A leucine in a surface loop marks the binding site on this target, a PemK/MazF family toxin from a type II toxin-antitoxin system of Nocardia. The starting nanobody gathers several side chains around it and also reaches a nearby helix.

Target sequence: MKRGEVWTCAPMRPSGEPMPGRRPVIVVSDTSVIDSPYRWLHVVPLHDSDPGHLLATKTAHGWANALEIHPVYRPWLTEAVGALTEHEAESLDARLRATVGL

Starting nanobody: QVQLQESGGGLVQAGGSLRLSCAASGSIFYPIAMGWYRQAPGKEREFVAAILGPINIDYADSVKGRFTISRDNAKNTVYLQMNSLKPEDTAVYYCAVIWGGFYQKNYWGQGTQVTVSS

A model of the two together, with the target as the first chain:
């Protein structure tokens, strides 16, 4: 797993029973957190339709909305489905910085 | 309330240039992002260019190297310099901003027509 990869996020109850909200997400945690045993990562969900504002950006995997930075439980990331291109990652990073005032 | 006033559209020959302006007005104006979209007849609205936060700029691949976005903070104005125009650039160009503050809000201009003749 690397920053900028697209993974299927499949939420599960503690029992292992599936929860609603299965969808592709972009991993945006720092590499040092990803390579650690820490159980939580930050992701940006992908949408099928354009959210319609400048803090969203189109990717080959759907629309990323930088206003939606979510913590997820690492085991919910079940399958790698792709990665952002360099341009897509730069576009998302610029929006993430703008969103959080950096 | 924020108002956006666009100007600079028109008819131009292929290979020509236009400069679009969008002046933002309002008593409290702290944009998170300012930029441009365009919509051609029968097509979905598409992203063109944006200034994101204080220093970051993003362009759609189709306009990279031909269009330049800039801003004048003293005038709360964003510009789009469009060079090497092509018939495919024909569209209504919309100014957009995301306003900061307690509730983030999207604002849109009324649009300005750009027509590039072959």
């Amino acid at each position: 797993m690397k920053r900028g990869e697209v993974w299927t996020c499949a939420p599960m109850r503690p029992s292992g029973e599936p929860m609603p909200g299965r969808r592709p997400v972009i991993v945006v945690s720092d590499t040092s957190v990803i390579d650690s045993p820490y159980r939580w990562l930050h992701v940006v969900p992908l949408h099928d339709s354009d959210p319609g504002h400048l803090l969203a950006t189109k990717t080959a995997h759907g629309w990323a909305n930088a206003l939606e930075i979510h913590p997820v439980y690492r085991p919910w990331l079940t399958e790698a489905v792709g990665a952002l291109t360099e341009h897509e990652a730069e576009s998302l990073d610029a929006r993430l910085r703008a969103t959080v005032g950096l | 309330q924020v108002q956006l006033q666009e100007s600079g559209g028109g008819l131009v020959q292929a290979g020509g240039s236009l400069r679009l302006s969008c002046a933002a007005s309002g008593s409290i104006f702290y944009p998170i992002a300012m930029g441009w979209y365009r919509q051609a007849p029968g097509k979905e609205r598409e992203f063109v260019a944006a200034i994101l936060g204080p220093i970051n700029i993003d362009y759609a691949d189709s306009v990279k190297g031909r269009f330049t976005i800039s801003r004048d903070n003293a005038k709360n104005t964003v510009y789009l310099q469009m060079n090497s125009l092509k018939p495919e650039d024909t569209a209504v160009y919309y100014c957009a901003v995301i306003w900061g503050g307690f509730y983030q809000k999207n604002y849109w201009g009324q649009g300005t027509q750009v027509t590039v003749s072959s």

All structures here are predictions, and every verdict on binding is computed from their interfaces, with nothing measured. Numbering is sequential along each chain, including the nanobody.

That leucine, target Leu54, lies between His53 and Leu55 and meets binder Ala33, Tyr37, Phe47, Ala96 and Ile98. Binder Leu52, Asn56 and Asp58, in CDR2, engage the target helix around Ala94 and Arg95. Each step makes substitutions in the binder and compares the result with the incumbent, the best design so far.

## Step 1: Leu52 and Val97

Leu52 to Asn changes a CDR2 residue resting against target Ala94 and Arg95, while Val97 to Ile changes a CDR3 residue grazing target Leu54. Predicted binding is far weaker, with no reliable pose, and the starting design stays. A polar amide may be a poor cover for the helix's nonpolar surface, though either substitution could be responsible.

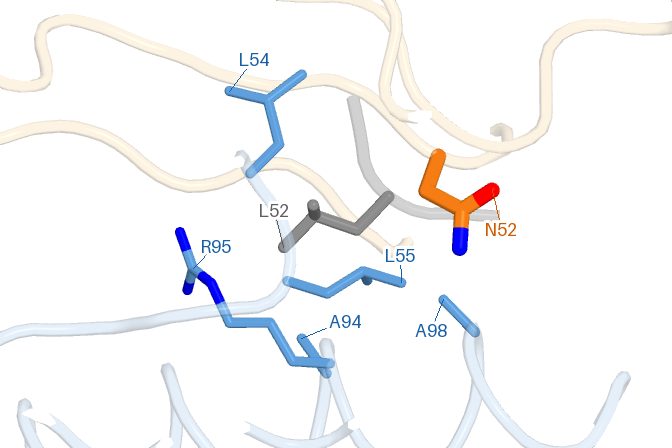
Leu52 to Asn, overlaid on the earlier pose near target Leu54, Ala94 and Arg95, with the old side chain gray, the new one orange and target residues blue. In every panel, a dashed line is a polar contact in that particular model; the discussion ignores those that don't recur across predictions.

## Step 2: Ala33 and Phe102

Ala33 to Gly removes a CDR1 methyl group that contacts target Leu54. Phe102 to Arg alters a CDR3 residue with no steady target contact. The pair is expected to enhance affinity, and both are carried forward.

Gly33 only brushes Leu54, and Arg102 finds no lasting partner. Elsewhere, binder Asn56 gains packing against target Arg97 and a hydrogen bond to the target Leu102 backbone. Binder Asp61 meets target His87, while binder Ile32 loses target Ala98. The binder may settle differently, but neither substitution can be credited alone.

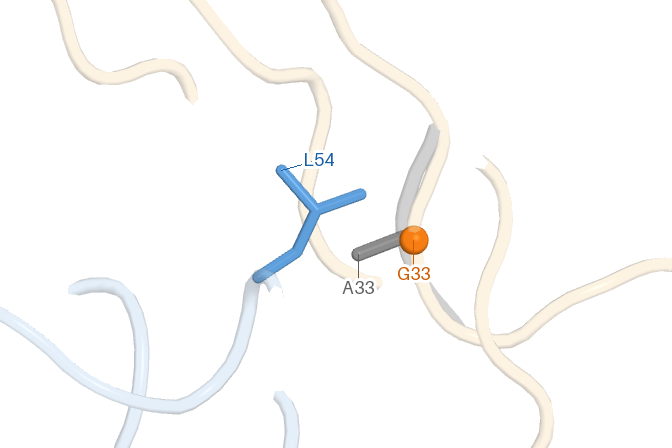
Ala33 to Gly beside target Leu54.

## Step 3: Tyr59 and Gln104

Tyr59 to Leu replaces a CDR2 residue at the fringe of target His87. Gln104 to Asn shortens a CDR3 side chain that hydrogen-bonds to target Asn65 and lies against Leu67. Predicted binding is essentially unchanged, and the incumbent stays. Leu59 remains peripheral and Asn104 makes only glancing contacts, so the bond to Asn65 appears dispensable.

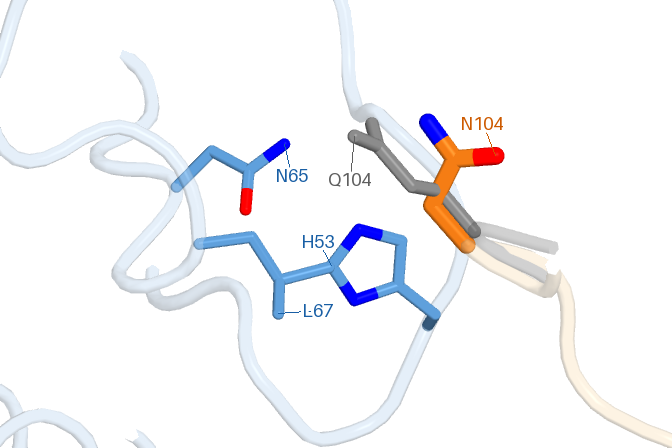
Gln104 to Asn near target His53, Asn65 and Leu67.

## Step 4: Ile98 and Asn106

Ile98 to Lys and Asn106 to Leu both fall in CDR3. The isoleucine covers target His53, Leu54 and Leu55, while the asparagine contacts His53 and hydrogen-bonds to the backbone of target Gly52 and Leu54. This combination is expected to reduce affinity sharply, and no convincing complex emerges. Placing a charge against leucines and removing a backbone-binding amide are both plausible costs.

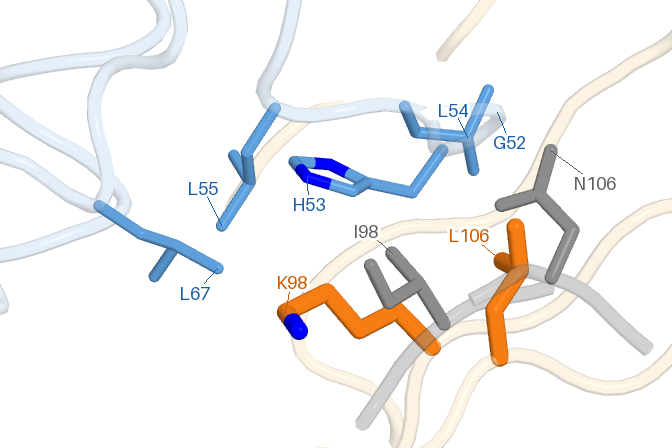
Asn106 to Leu and Ile98 to Lys at the target loop from Gly52 to Leu55.

## Step 5: Gly33 and Val97

Gly33 to Arg and Val97 to Ile enlarge residues that lightly touch target Leu54. Predicted binding is much weaker, without a dependable pose. Arginine may crowd the leucine, but Ile97 was also present in step 1 and remains a suspect.

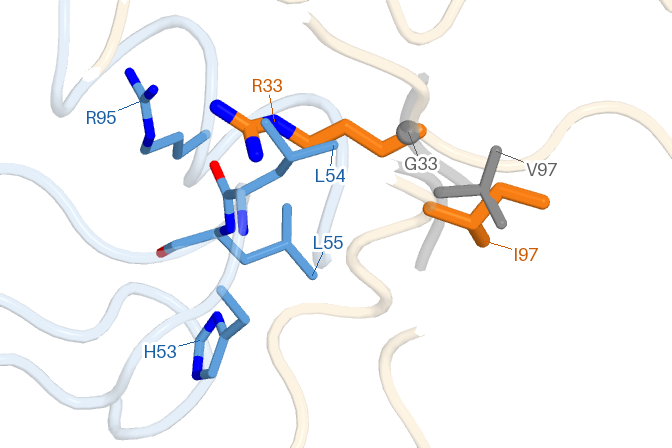
Gly33 to Arg and Val97 to Ile, overlaid on the earlier pose near target His53, Leu54 and Leu55.

## Step 6: Ile57 and Ile98

Ile57 to Pro affects a CDR2 position without steady target contact, and Ile98 to Leu reshapes the side chain covering target His53 to Leu55. A large drop in affinity is expected, and the pose is uncertain. Leucine preserves the nonpolar chemistry, whereas proline could distort the backbone between binder Asn56 and Asp58, both of which grip the helix.

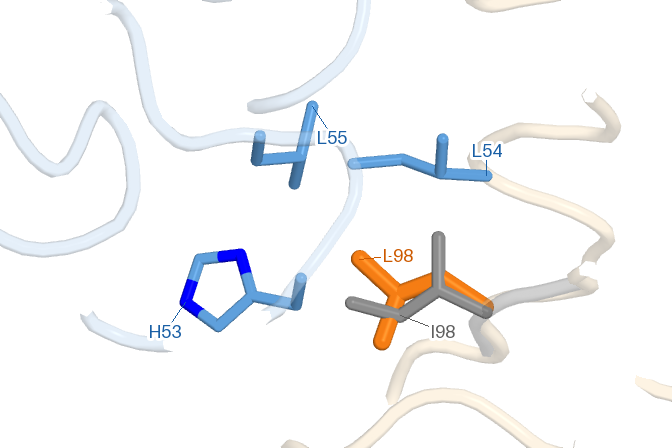
Ile98 to Leu beside target His53, Leu54 and Leu55.

## Step 7: Gly35 and Leu52

Gly35 to Ile adds bulk at a CDR1 position skimming target Leu54. Leu52 to Gly removes the side chain that now spans target Leu54, Ala94 and Arg95. The variant has far weaker predicted binding and no trustworthy placement. It may crowd the loop in one place while leaving a gap against the helix in another.

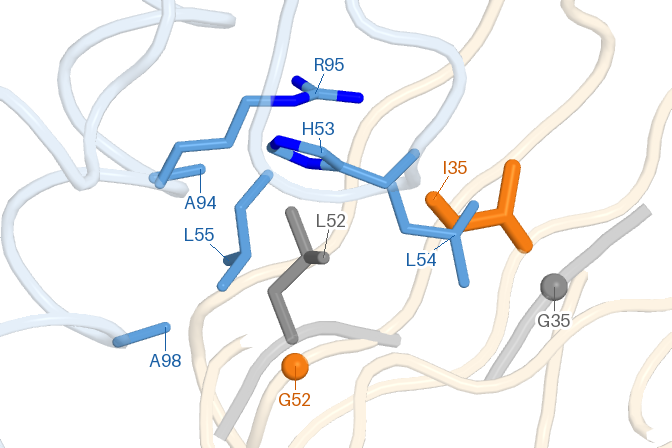
Leu52 to Gly and Gly35 to Ile, overlaid on the earlier pose near target Leu54, Ala94 and Arg95.

## Step 8: Gly53 and Asn106

Gly53 to Arg changes a CDR2 residue just touching target Ala98, and Asn106 to Asp changes the amide bonded to the target's loop backbone. Together they are expected to reduce affinity greatly, leaving the pose unresolved. Aspartate cannot donate hydrogen bonds as asparagine does, and arginine may not fit where glycine did.

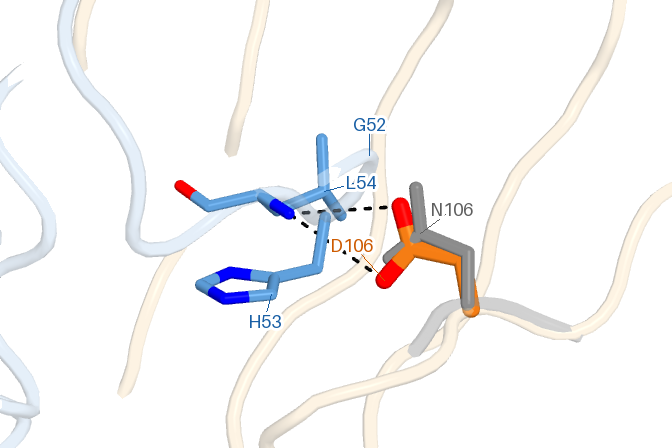
Asn106 to Asp near target Gly52, His53 and Leu54.

## Step 9: Ala50 and Ile98

Ala50 to Tyr puts a ring at a CDR2 position bordering target Leu54, while Ile98 to Val trims the contact with target His53 to Leu55. Predicted binding is much weaker, and no clear pose is found. The ring may intrude on the space Leu54 needs, and valine offers less surface for packing.

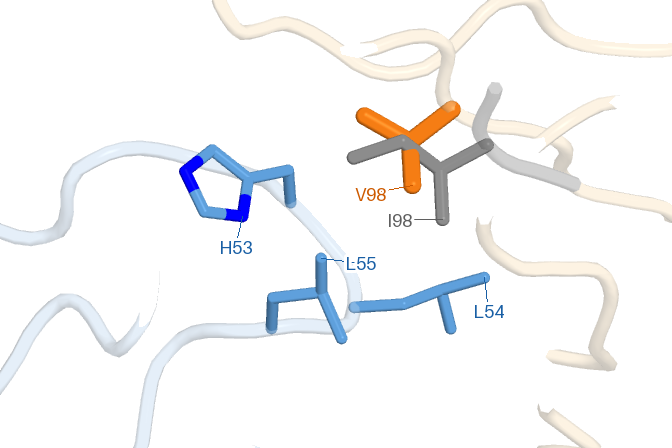
Ile98 to Val beside target His53, Leu54 and Leu55.

## Step 10: Pro54 and Ile98

Ile98 to Val, at the same loop contact, now accompanies Pro54 to Ile, at a CDR2 residue grazing target Leu102. Predicted binding is weaker, so the incumbent holds. Val98 keeps the isoleucine's partners, and Ile54 has no steady contact. Looser packing or a more flexible CDR2 could explain the decline. Since valine permits a pose here, Tyr50 is the likelier disruption in step 9.

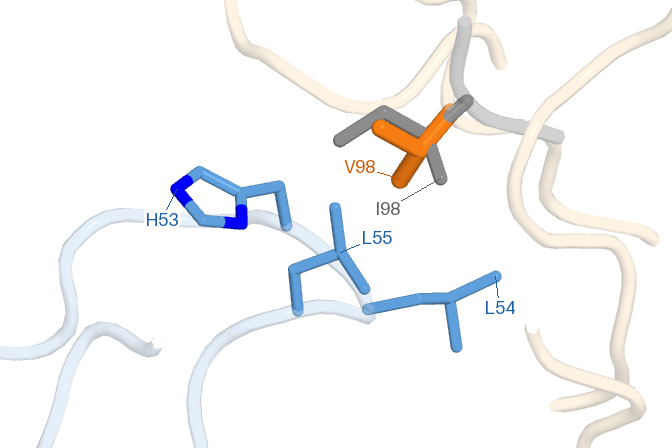
Ile98 to Val with target His53, Leu54 and Leu55.

## Step 11: Leu52 and Tyr59

Leu52 to Ile moves the branch point of the side chain touching target Leu54, Ala94 and Arg95. Tyr59 to Arg adds a charge near target His87. Affinity is expected to fall steeply, and the binder has no credible placement. Shape may matter at position 52 as well as hydrophobicity, although the arginine could equally be responsible.

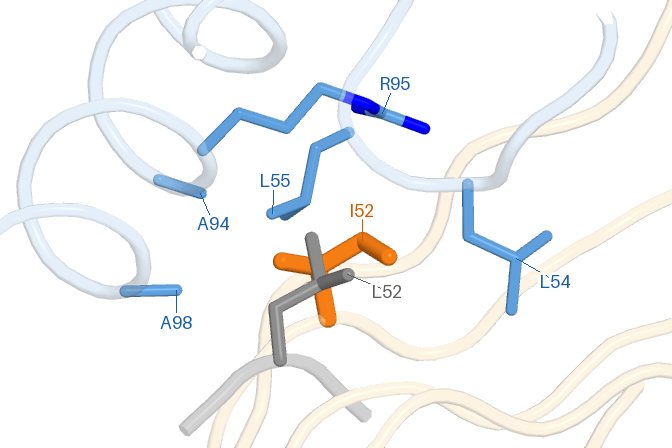
Leu52 to Ile near target Leu54, Ala94 and Arg95.

## Step 12: Leu52 and Val97

Leu52 to Glu brings an acid to the same contact, and Val97 to Met lengthens a residue at the edge of target Leu54. Predicted binding is far weaker, with no settled pose. Although target Arg95 is close, a carboxylate probably suits the surrounding nonpolar surface poorly. The methionine's share is unknown.

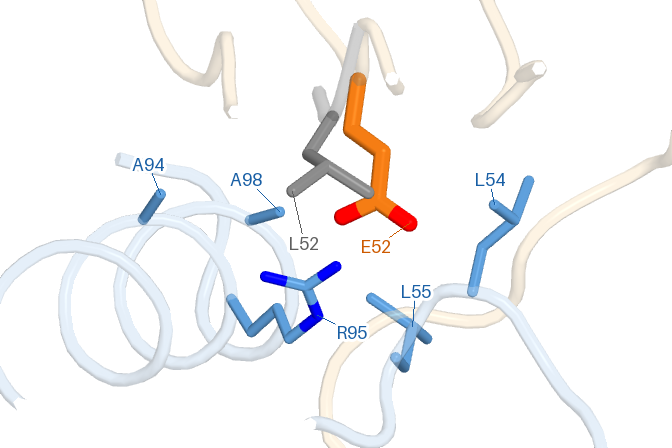
Leu52 to Glu, overlaid on the earlier pose near target Leu54, Ala94 and Arg95.

## Step 13: Gly33 and Asn56

Gly33 to Tyr adds a ring next to target Leu54. Asn56 to Leu replaces an amide that lies against target Ala94 and Arg97 and hydrogen-bonds to Arg97 and the Leu102 backbone. The pair is expected to reduce affinity severely, and no reliable complex forms in the prediction. Crowding at 33 and lost side-chain hydrogen bonding at 56 are both reasonable explanations.

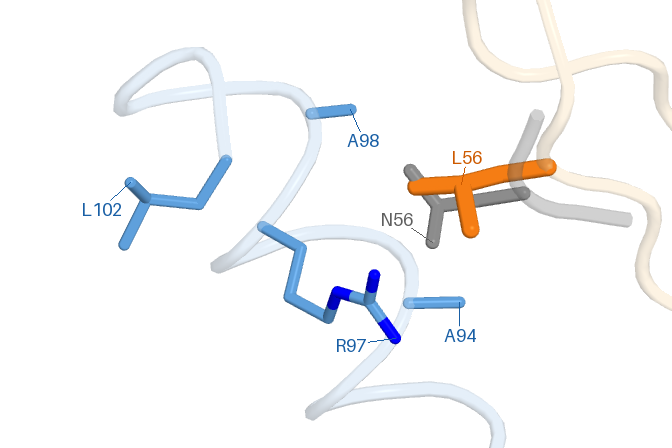
Asn56 to Leu near target Ala94, Arg97 and Leu102.

## Step 14: Met34 and Leu52

Met34 to Glu alters a CDR1 residue in slight contact with target Leu54, and Leu52 to Tyr enlarges the side chain against target Leu54, Ala94 and Arg95. Predicted binding is stronger, and this design becomes the incumbent.

Tyr52 keeps those partners, reaches target Leu55 and Ala98, and hydrogen-bonds to Arg95 and the Leu54 backbone. Binder Ile32 regains target Ala98, and binder Asn56 trades its backbone bond from target Leu102 to Ala94. A broad ring with a polar tip seems well suited to bridging loop and helix. Glu34 stays marginal, so tyrosine is the likelier contributor, though it is not tested alone.

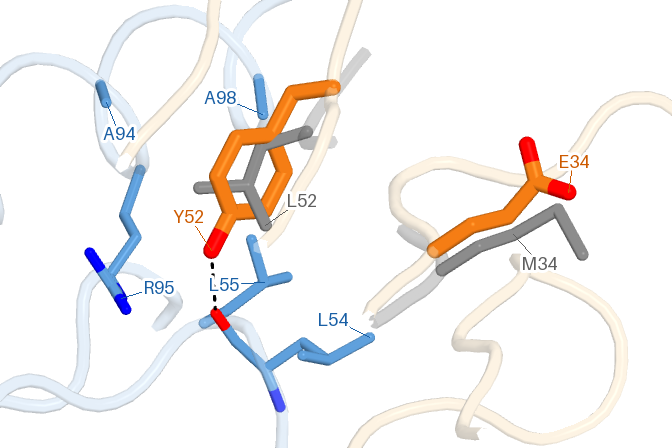
Leu52 to Tyr with Met34 to Glu, near target Leu54, Leu55, Ala94, Arg95 and Ala98.

## Step 15: Gly53 and Ile98

Gly53 to Asn changes a residue now without steady target contact, and Ile98 to Leu revisits the contact with target His53 to Leu55. These substitutions are expected to reduce affinity, and neither is kept.

Leu98 retains the loop contacts, and Asn53 brushes target Ala98. Binder Tyr52 loses target Ala94, binder Ile32 loses Ala98, and binder Asn56 switches its backbone bond back to target Leu102, which binder Pro54 now also contacts. This suggests that CDR2 shifts along the helix, perhaps because the glycine is gone.

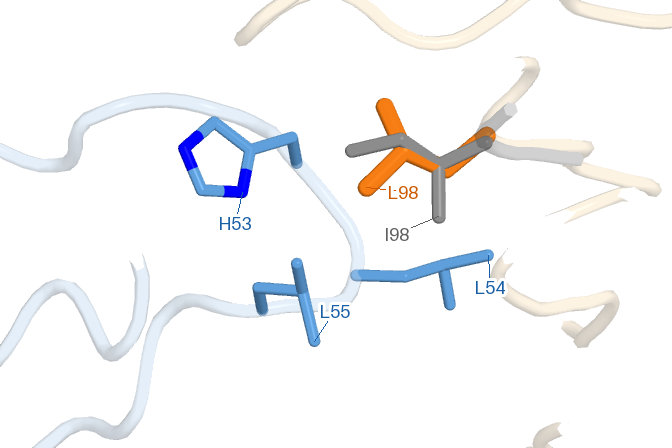
Ile98 to Leu near target His53, Leu54 and Leu55.

## Step 16: Ile98 and Trp99

Ile98 to Leu, at that same loop contact, is paired with Trp99 to Thr, at a CDR3 position lacking a steady target partner. This time predicted binding is stronger, and both substitutions join the incumbent.

Leu98 lies against target Leu54 and Leu55, while binder Gln104 takes up contact with target His53. Thr99 makes no lasting contact. Removing the tryptophan may let CDR3 settle differently, but the contacts do not establish this. Leu98 also appeared in steps 6 and 15, so its outcome evidently depends on the accompanying substitution.

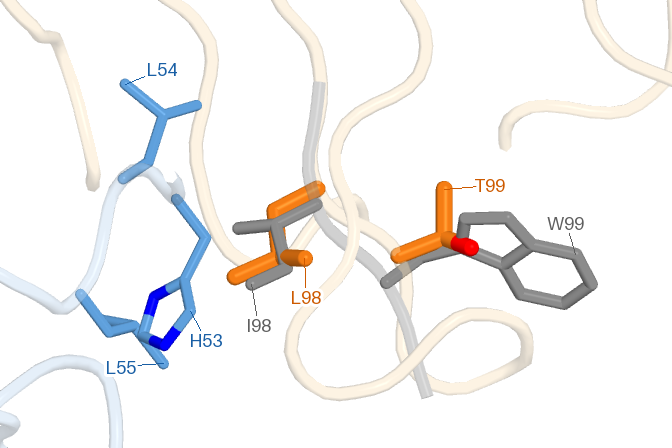
Ile98 to Leu and Trp99 to Thr near target His53, Leu54 and Leu55.

## Step 17: Tyr52 and Asn56

Tyr52 to Phe removes the hydroxyl from the residue bonded to target Arg95 and the Leu54 backbone. Asn56 to Ile replaces the residue bonded to target Arg97 and the Ala94 backbone. Predicted binding is far weaker, and the incumbent remains.

Both new side chains still pack against the target, but the hydrogen bonds are gone, and binder Tyr103 and Gln104 lose target Leu67 and His53, respectively. Nonpolar contact alone appears insufficient, though the cost cannot be divided between the positions.

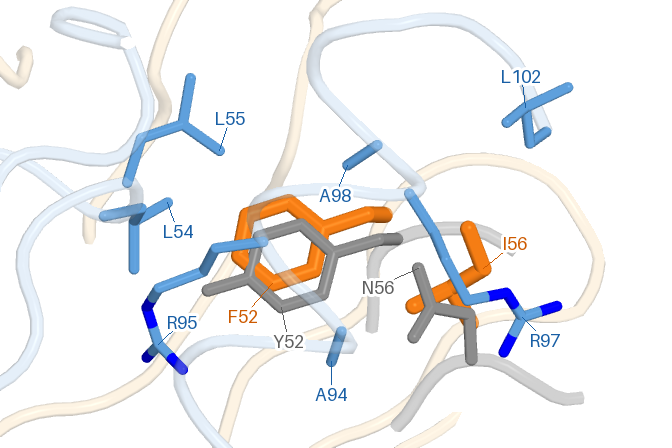
Tyr52 to Phe and Asn56 to Ile near target Leu54, Ala94, Arg95 and Arg97.

## What the target asks of a binder

The best design is that of step 16, carrying Ala33 to Gly, Met34 to Glu, Leu52 to Tyr, Ile98 to Leu, Trp99 to Thr and Phe102 to Arg. Its interface is modelled with confidence, and its predicted binding is far stronger than at the start.

Final nanobody: QVQLQESGGGLVQAGGSLRLSCAASGSIFYPIGEGWYRQAPGKEREFVAAIYGPINIDYADSVKGRFTISRDNAKNTVYLQMNSLKPEDTAVYYCAVLTGGRYQKNYWGQGTQVTVSS

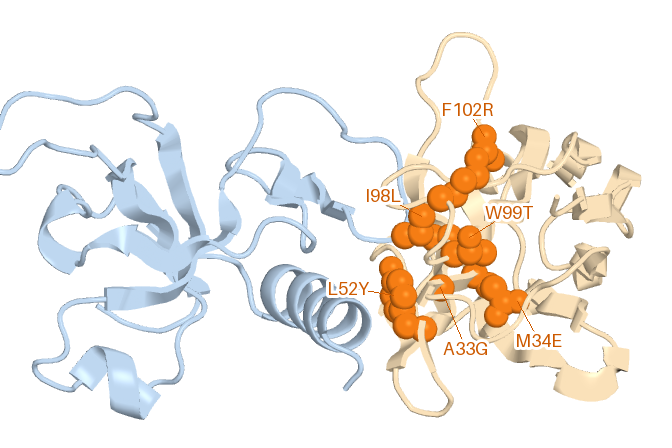
The final complex, with the target pale blue, the binder pale orange and side chains that differ from the start as orange spheres.

At the target loop, the predictions favor nonpolar cover for Leu54 and Leu55, supplied by binder Leu98, Tyr37 and Ile32, with Tyr37 and Asn106 also hydrogen-bonding to the loop backbone. Binder Tyr103 and Gln104 extend the contact to target Leu67.

Toward the helix, they favor side chains that both pack and hydrogen-bond: tyrosine at binder position 52 to bridge target Leu54 and Arg95, and asparagine at 56 to engage target Ala94 and Arg97. Salt bridges from binder Asp58 to target Arg95 and from binder Lys64 to target Glu90 complete the interface, though neither is varied here.

The predictions disfavor designs with bulk at binder positions 33, 35 or 50, charge at 52 or 98, proline at 57, or replacements for Gly53, Val97, Asn56 or Asn106. Because substitutions always come in pairs, each caution is an inference. The favored pattern leaves room for target Leu54, covers it with nonpolar surface and keeps hydrogen bonds around it.